# Substitutions in an antibody Fv directed at a CopG domain protein

## The starting design

The starting design was an antibody Fv modelled against a ribbon-helix-helix CopG domain-containing protein from Cyanophyceae. All structures and binding changes described here were computational predictions rather than observations. Residues are numbered sequentially along each chain.

Target sequence: MKLETQINFRTSSEIKEEIEKIANNRGVRPSQLLNEIVADFVKRQGNQKSEKPNLEKVYEMLSLQGQRLELLEKQQQEMAKKSVA

Starting design: VH: DVQLQESGPSLVKPSQTLSLTCSVTGDSITSNFWSWIRKFPGNRLEYMGYVGFAGSTLYNPSLKSRISITRDTSKNQYYLDLNSVTTEDTATYYCANGAFAYWGQGTLVTVSA VL: DIVLTQSPATLSVTPGNSVSLSCRASQSVSKQLHWYQQKSHESPRLLIKFASKRESGIPSRFSGSGSGTDFTLSINSVETEDFGMYFCQQRYSDLQTFGGGTKLEIK

Structure prediction before any mutation:
């Protein structure tokens, strides 16, 4: 038993749904995924040389979010085209 | 394409440590969760545990302090160590990713005097 | 631990007939129930995830249903390549567990 305490926080439904999707794709529970992410973050705070690699890992974990941002940008550009026409 | 391959000895004596390696190609072990599973004679599957992308582990309580799952990110490998084995640890051992979409081919380990 | 009980232990069927395999959980696992096929001398193969979602590349004759504690894998018109072991797995709890398996064999 490695999880003995709990941290609670509020977040948007959109973020919760995306975390659930990522956890499902990796075969773990959302809490297991989040604990890994937070553990990596805490580890990097104790090592100043690791801050840049931490950002790279965050970008990798948000790679699916980058695809979403690209889709949203395309949708926004398509909406702008409609409003001009 | 992701591929996993188990390697290690096929025969281990009782009381020794069973040590296996999983070599991963087509993906980085720092991008996912990586598991060990074993199949006993009689076709019973047992989930043994995982190591995550930040190095956290989860172990089956039935294995208690006998199990250790570690990794070497420079070799893109992760490892199983099972201490103090008995004949009851005779099984086919598999490595797999966390979603169980990719499995190694399995390696039979016999624990015998 | 969440115990998964599969029945029957062995199911004999003539190719072309349809079968249903049962998996029952000792407590609710919601839809966190997955099905695997394992043929002789092969690694397990993921068939159905989240109770009813077929994995890419799995023939449409395989389907899954259920939620909570009672789950079914159905194989319509069994083919000779379908014979082997079938396992269910839950990922609802932190510790994943497997069922004892059902052997599907030729009658």
């Amino acid at each position: 038993m490695k999880l003995e305490t709990q941290i609670n926080f509020r977040t948007s439904s959109e973020i919760k749904e995306e975390i659930e999707k990522i956890a499902n794709n990796r075969g773990v529970r959302p809490s297991q995924l989040l604990n890994e992410i937070v553990a990596d973050f805490v580890k990097r705070q104790g090592n100043q040389k690791s801050e840049k690699p931490n950002l790279e890992k965050v970008y990798e974990m948000l790679s699916l979010q980058g695809q979403r941002l690209e889709l949203l940008e395309k949708q926004q550009q398509e909406m702008a085209k409609k409003s001009v026409a | 394409d992701v591929q996993l391959q188990e390697s290690g000895p096929s025969l281990v004596k009782p009381s020794q440590t069973l040590s296996l390696t999983c070599s991963v190609t087509g993906d980085s072990i720092t991008s996912n969760f990586w598991s060990w599973i074993r199949k006993f004679p009689g076709n019973r599957l047992e989930y043994m545990g995982y190591v995550g992308f930040a190095g956290s582990t989860l172990y089956n309580p039935s294995l208690k302090s006998r199990i250790s799952i570690t990794r070497d990110t420079s070799k893109n490998q992760y490892y199983l160590d099972l201490n103090s084995v008995t004949t009851e640890d005779t099984a086919t051992y598999y490595c797999a990713n966390g979603a169980f979409a990719y499995w190694g081919q399995g390696t039979l380990v016999t624990v015998s005097a | 631990d969440i115990v998964l009980t599969q029945s029957p232990a062995t199911l004999s069927v003539t190719p072309g007939n349809s079968v249903s395999l049962s998996c029952r959980a000792s407590q609710s696992v919601s839809k966190q129930l997955h099905w695997y096929q394992q043929k002789s001398h092969e690694s397990p193969r993921l068939l159905i995830k989240f109770a009813s979602k077929r994995e890419s590349g799995i023939p449409s004759r395989f389907s899954g249903s259920g939620s909570g504690t009672d789950f079914t894998l159905s194989i319509n018109s069994v083919e000779t390549e379908d014979f082997g072991m079938y396992f269910c797995q839950q990922r609802y709890s932190d510790l994943q567990t497997f069922g004892g398996g059902t052997k599907l064999e030729i009658k």

The Fv sat across a short target loop and its flanking helices. Heavy-chain F33 lay against target R26, V28, L33 and E36, and heavy-chain F53 against L33, E36 and I37. Heavy-chain F53, A54 and S56 hydrogen-bonded to target E36, while heavy-chain Y50 met target Q32 and heavy-chain A99 bonded to the R26 backbone. Light-chain F50 and R91 rested on target N24 and G27, and the backbones of light-chain Y92 and D94 bonded to target R29 and Q32, respectively.

## Light-chain Y92N

Light-chain Y92N was predicted to be affinity-enhancing. Asparagine kept the CDR-L3 backbone hydrogen bond to target R29, and light-chain Q32 gained a bond to target N24. Removing the bulky ring may have let the neighbouring loop settle closer. This variant became the baseline.

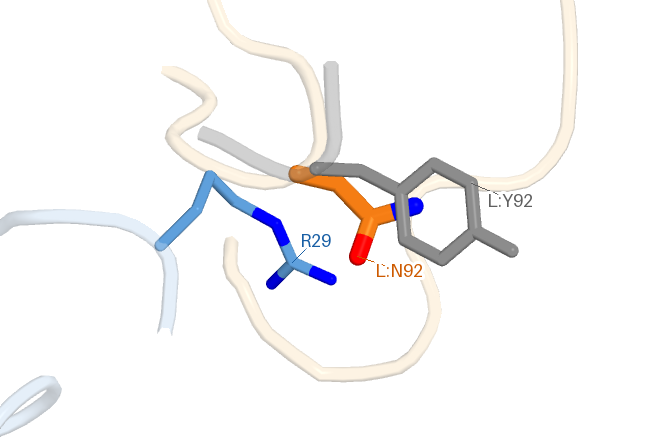
Light-chain Y92N beside target R29, with the old side chain gray, the new one orange and target residues blue. Here and below, any dashes link polar atoms that lie close in one sampled model; the text goes by what most predictions agree on, which may be fewer bonds.

## Heavy-chain F53Y

With heavy-chain F53Y, the modelled binder held the target less firmly. Tyrosine retained the contacts with target E36 and added a hydrogen bond to the I37 backbone, but no longer packed against L33 and I37. The hydroxyl probably drew the ring off this hydrophobic patch. The baseline was retained.

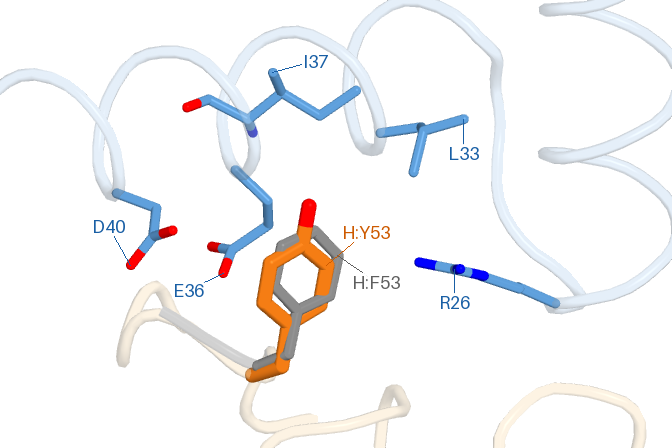
Heavy-chain F53Y with target L33, E36 and I37.

## Heavy-chain F53L and L58F, light-chain D94E

Combining heavy-chain F53L and L58F with light-chain D94E sharply worsened predicted recognition, and no reliable complex emerged. Leucine may have covered target L33 and I37 less well than phenylalanine, but the other substitutions, both near target Q32, could also have contributed.

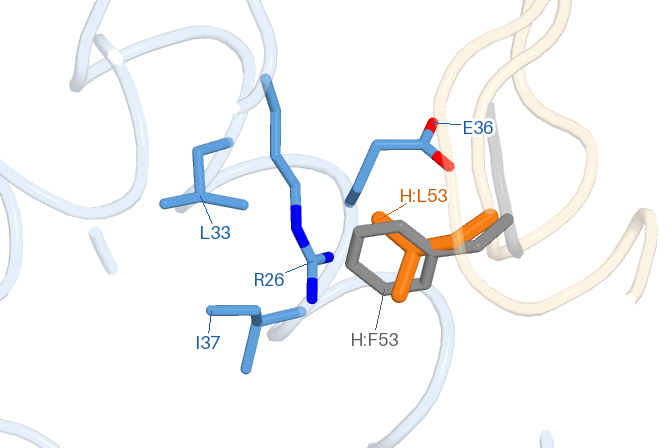
Heavy-chain F53L with target R26, L33, E36 and I37.

## Heavy-chain L58F, light-chain F50L, R91H and D94S

Heavy-chain L58F with light-chain F50L, R91H and D94S was computed to be affinity-reducing. Light-chain H91 made new contacts along target G27 to R29, L50 still met target N24, and heavy-chain F58 remained peripheral. Light-chain S94, however, lacked the backbone bond to target Q32, a loss that may have outweighed the gains. None was kept.

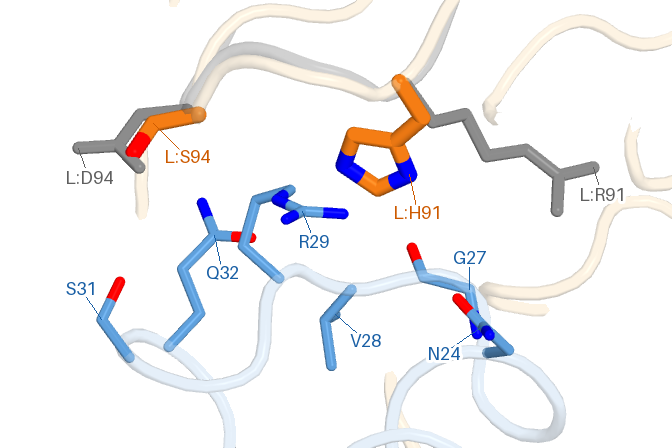
Light-chain R91H and D94S with target G27, V28, R29 and Q32.

## Heavy-chain F53L, S56A and A99F

With heavy-chain F53L, S56A and A99F, the predicted hold was far weaker, and the binder could not be placed with confidence. The set removed the ring over target L33 and I37 and the hydroxyl bonded to E36, while adding bulk beside N25 to G27. Any of these could have been responsible.

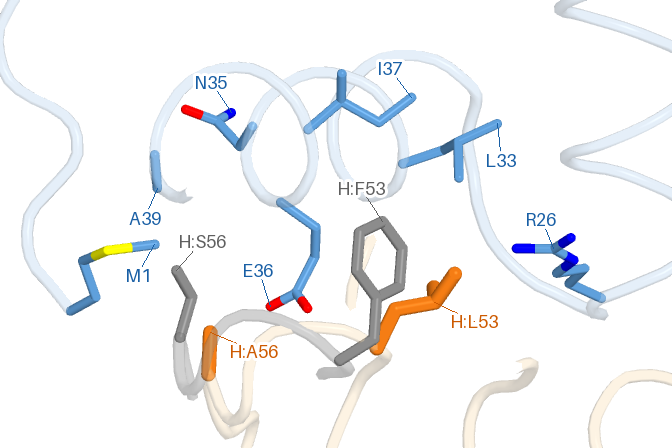
Heavy-chain F53L and S56A with target L33, E36 and I37.

## Heavy-chain S56T

Heavy-chain S56T left predicted recognition essentially unaltered. Threonine reproduced serine's backbone and side-chain hydrogen bonds to target E36, suggesting that the site accepted an extra methyl group while the hydroxyl remained. The baseline kept serine.

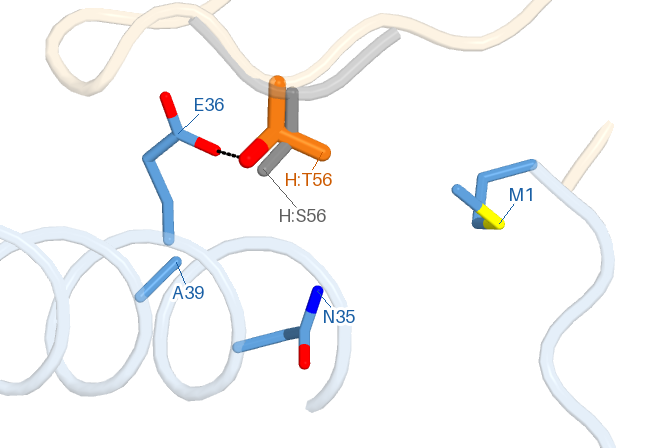
Heavy-chain S56T with target M1, N35, E36 and A39.

## Heavy-chain F33N, F53H and A54N, light-chain N92W

Heavy-chain F33N, F53H and A54N with light-chain N92W were predicted to be strongly affinity-reducing, leaving the binding mode unresolved. Both phenylalanines covering target L33 had become polar, which plausibly removed the hydrophobic centre of the interface, although their effect was not isolated.

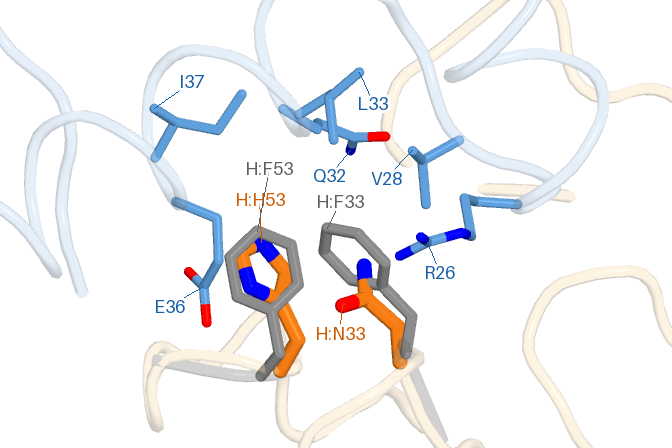
Heavy-chain F33N and F53H, laid onto the baseline pose, with target V28, L33, E36 and I37.

## Heavy-chain I29V, S31K and L58F

With heavy-chain I29V, S31K and L58F, the binder was predicted to hold the target more firmly. The local contacts did not explain this: position 29 stayed off the interface, K31 lost serine's backbone bond to target R26, and F58 only grazed target Q32. Light-chain R91, however, gained hydrogen bonds to the target G27 backbone and R29, and packed against V28, suggesting a small shift in seating. All three substitutions entered the baseline.

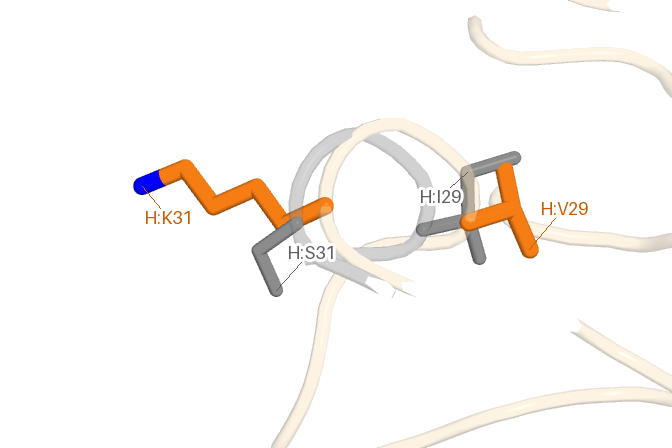
Heavy-chain S31K and I29V, with no target residue close enough to be drawn.

## Heavy-chain S56A, F58Y, G98P and A99L

Under heavy-chain S56A, F58Y, G98P and A99L, computed recognition deteriorated greatly, and no dependable pose was found. Alanine could not supply the hydroxyl bond to target E36. Proline and leucine may also have distorted CDR-H3 where its backbone had bonded to target R26.

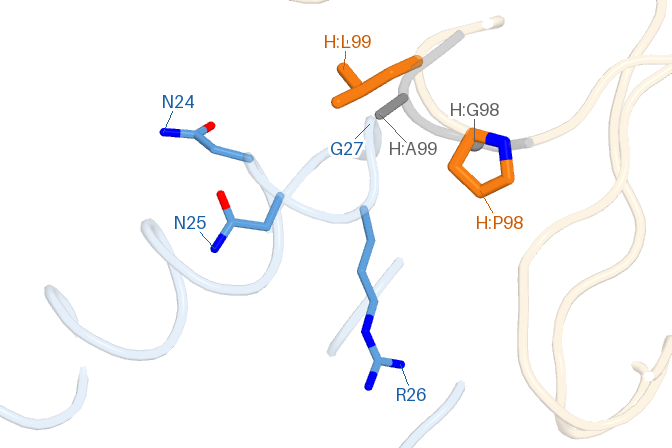
Heavy-chain A99L and G98P beside target N24 to G27.

## Heavy-chain F53K and T57M, light-chain F50Y and R91I

Heavy-chain F53K and T57M with light-chain F50Y and R91I were computed to be strongly affinity-reducing, with no credible docking. Lysine brought a charge to the hydrophobic patch at target L33 and I37, and isoleucine replaced the arginine lying along G27 to R29. Heavy-chain T57 had bonded to the target M1 backbone and light-chain F50 had met N24, so the cause could not be localised.

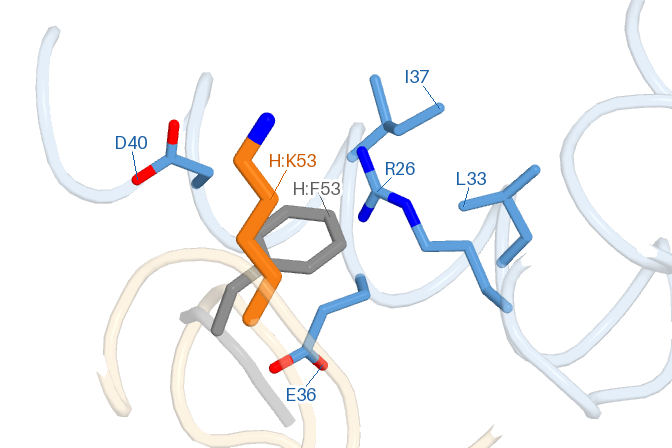
Heavy-chain F53K, laid onto the baseline pose, with target L33, E36, I37 and D40.

## Heavy-chain A99H

With heavy-chain A99H, the modelled binder held the target less firmly. Histidine bonded to the target N25 backbone, but alanine's backbone bond to R26 disappeared. Light-chain R91 also lost its bond to target G27 and its packing against V28. The ring may have been too large to sit beside this loop, and alanine was retained.

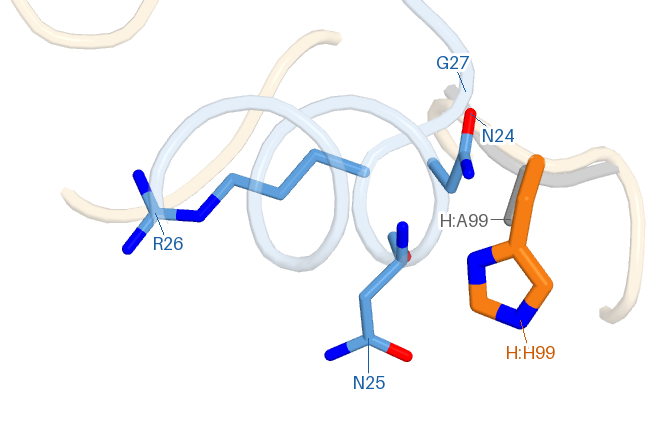
Heavy-chain A99H beside target N24 to G27, with the old binder laid onto the new pose.

## Heavy-chain G52E, G98H and A99G, light-chain D94F

Making heavy-chain G52E, G98H and A99G with light-chain D94F severely impaired predicted recognition, and the pose became uncertain. Glutamate placed a negative charge near target E36, while histidine and phenylalanine added bulk near R26 and Q32, respectively. Repulsion and crowding were both plausible causes.

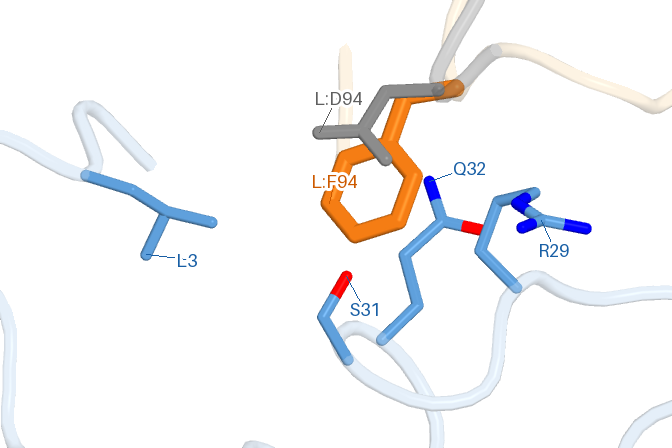
Light-chain D94F, laid onto the baseline pose, with target R29, S31 and Q32.

## Heavy-chain V29I, K31S and S56T, light-chain N92F

Heavy-chain V29I, K31S and S56T with light-chain N92F were predicted to be strongly affinity-reducing. Heavy-chain S31 regained its bond to target R26, T56 kept those to E36, and light-chain F92 bonded through its backbone to R29. Yet light-chain R91 lost its bonds to target G27 and R29 and its contact with V28. Since S56T alone had been neutral, the two reversions or the restored ring at light-chain 92 were likelier causes. The baseline stood.

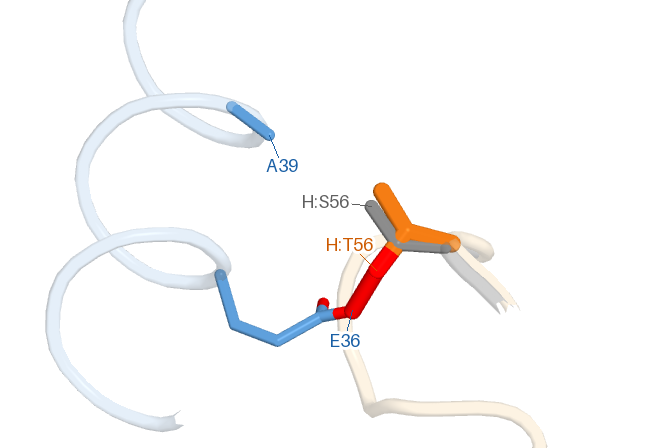
Heavy-chain S56T with target E36 and A39, the old binder laid onto the new pose.

## Heavy-chain A99T

With heavy-chain A99T, the predicted hold was about as firm as before. Threonine packed against target R26 in place of the backbone bond, and light-chain Q96 lost its bond to the G27 backbone. The R26 bond thus seemed replaceable, supporting size as the difficulty with histidine. Alanine remained in the baseline.

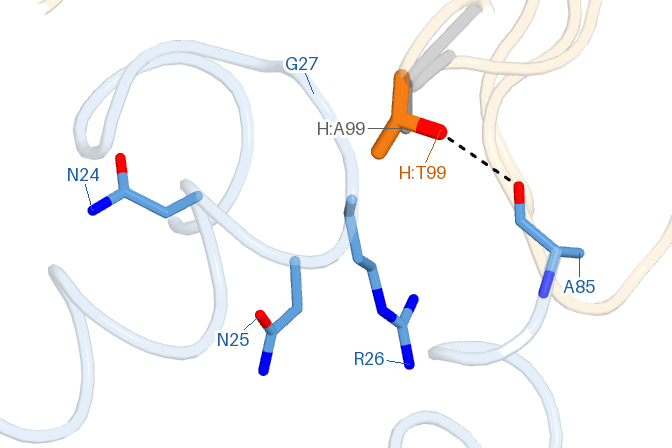
Heavy-chain A99T beside target N24 to G27, with the old binder laid onto the new pose.

## Heavy-chain S56T, G98T and F100L, light-chain Q96P

When heavy-chain S56T, G98T and F100L were combined with light-chain Q96P, predicted recognition improved. Heavy-chain T56 preserved the contacts with target M1 and E36, T98 brushed R26 to V28, and L100 made no lasting contact. Light-chain P96 and R91 both lost bonds to the target G27 backbone, and R91 no longer packed against V28. These contacts did not account for the gain, which may have reflected the shape of the adjoining CDR3 loops. The whole set joined the baseline.

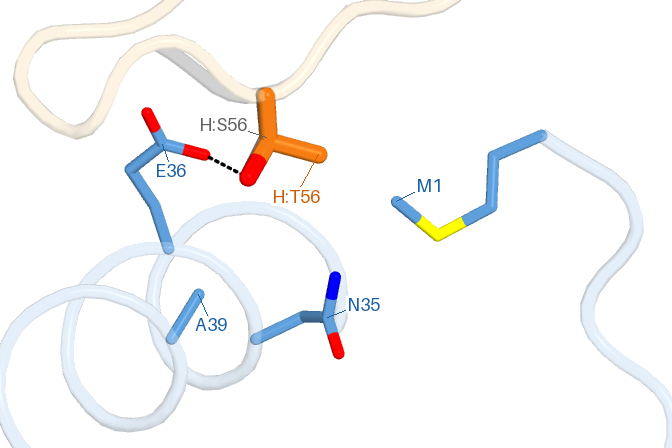
Heavy-chain S56T with target M1, N35, E36 and A39, the old binder laid onto the new pose.

## Heavy-chain F33S, F53V and T56N, light-chain F50I

Heavy-chain F33S, F53V and T56N with light-chain F50I were computed to be strongly affinity-reducing, and yielded no trustworthy complex. The rings covering target N24, V28, L33 and I37 were removed together with the hydroxyl at E36. The smaller replacements probably left too little complementary surface.

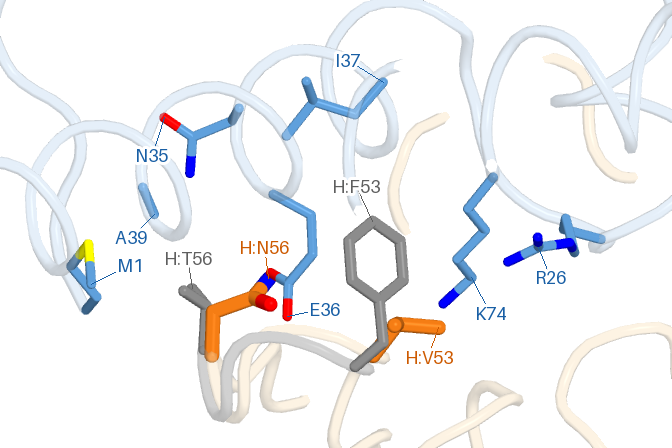
Heavy-chain F53V and T56N, laid onto the baseline pose, with target M1, E36 and I37.

## Heavy-chain A54L

With heavy-chain A54L, the binder was predicted to hold the target less firmly. Leucine kept the contacts with target E36 and D40 and reached I37, but lost the backbone bond to K43. Heavy-chain T56 also exchanged packing against target M1 for E36. The larger side chain may have displaced CDR-H2, and it was not kept.

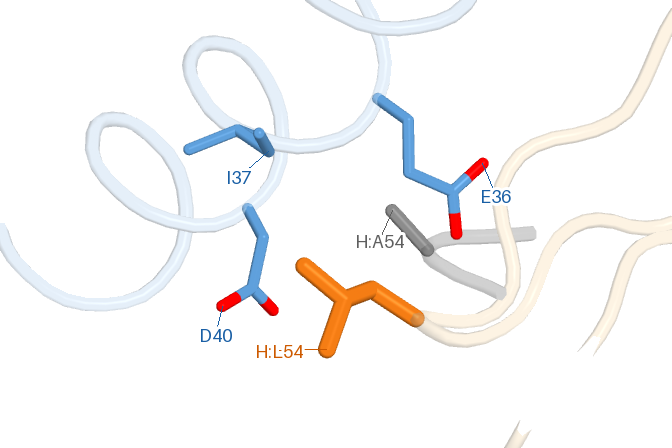
Heavy-chain A54L with target E36, I37 and D40.

## The resulting design and the preferences of the target

The best design carried heavy-chain I29V, S31K, S56T, L58F, G98T and F100L with light-chain Y92N and Q96P. Its predicted binding was far better than that of the start, although its modelled interface was only moderately confident.

Final design: VH: DVQLQESGPSLVKPSQTLSLTCSVTGDSVTKNFWSWIRKFPGNRLEYMGYVGFAGTTFYNPSLKSRISITRDTSKNQYYLDLNSVTTEDTATYYCANTALAYWGQGTLVTVSA VL: DIVLTQSPATLSVTPGNSVSLSCRASQSVSKQLHWYQQKSHESPRLLIKFASKRESGIPSRFSGSGSGTDFTLSINSVETEDFGMYFCQQRNSDLPTFGGGTKLEIK

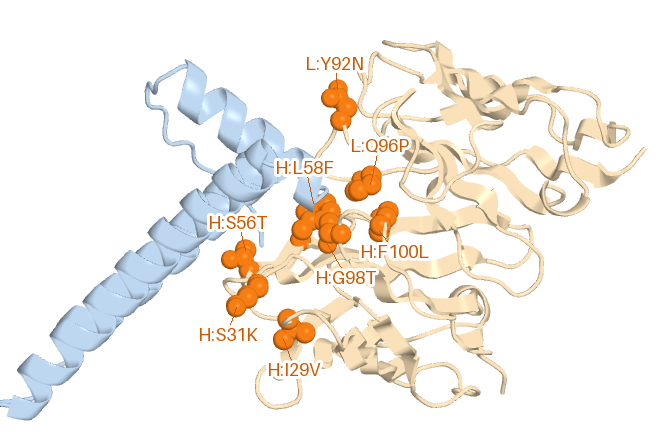
The final complex, with the target pale blue, the binder pale orange and side chains differing from the start as orange spheres.

The predictions favoured a hydrophobic centre, with phenylalanine at heavy-chain 33 and 53 covering target V28, L33 and I37. The evidence was clearest at position 53, where even tyrosine was worse; position 33 was changed only in combinations. Around target E36, they favoured CDR-H2 backbone hydrogen bonds, a small alanine at heavy-chain 54, and serine or threonine at 56.

Beside the target loop, the predictions favoured alanine or threonine at heavy-chain 99 and asparagine over tyrosine at light-chain 92. The best design also retained light-chain Q32 and F50 at target N24, R91 at G27 and R29, and D94 at target Q32, though none was varied alone. The changes to avoid, by these predictions, were polar or smaller replacements for the central rings, added bulk at heavy-chain 54 or 99, and probably loss of the hydroxyl at 56.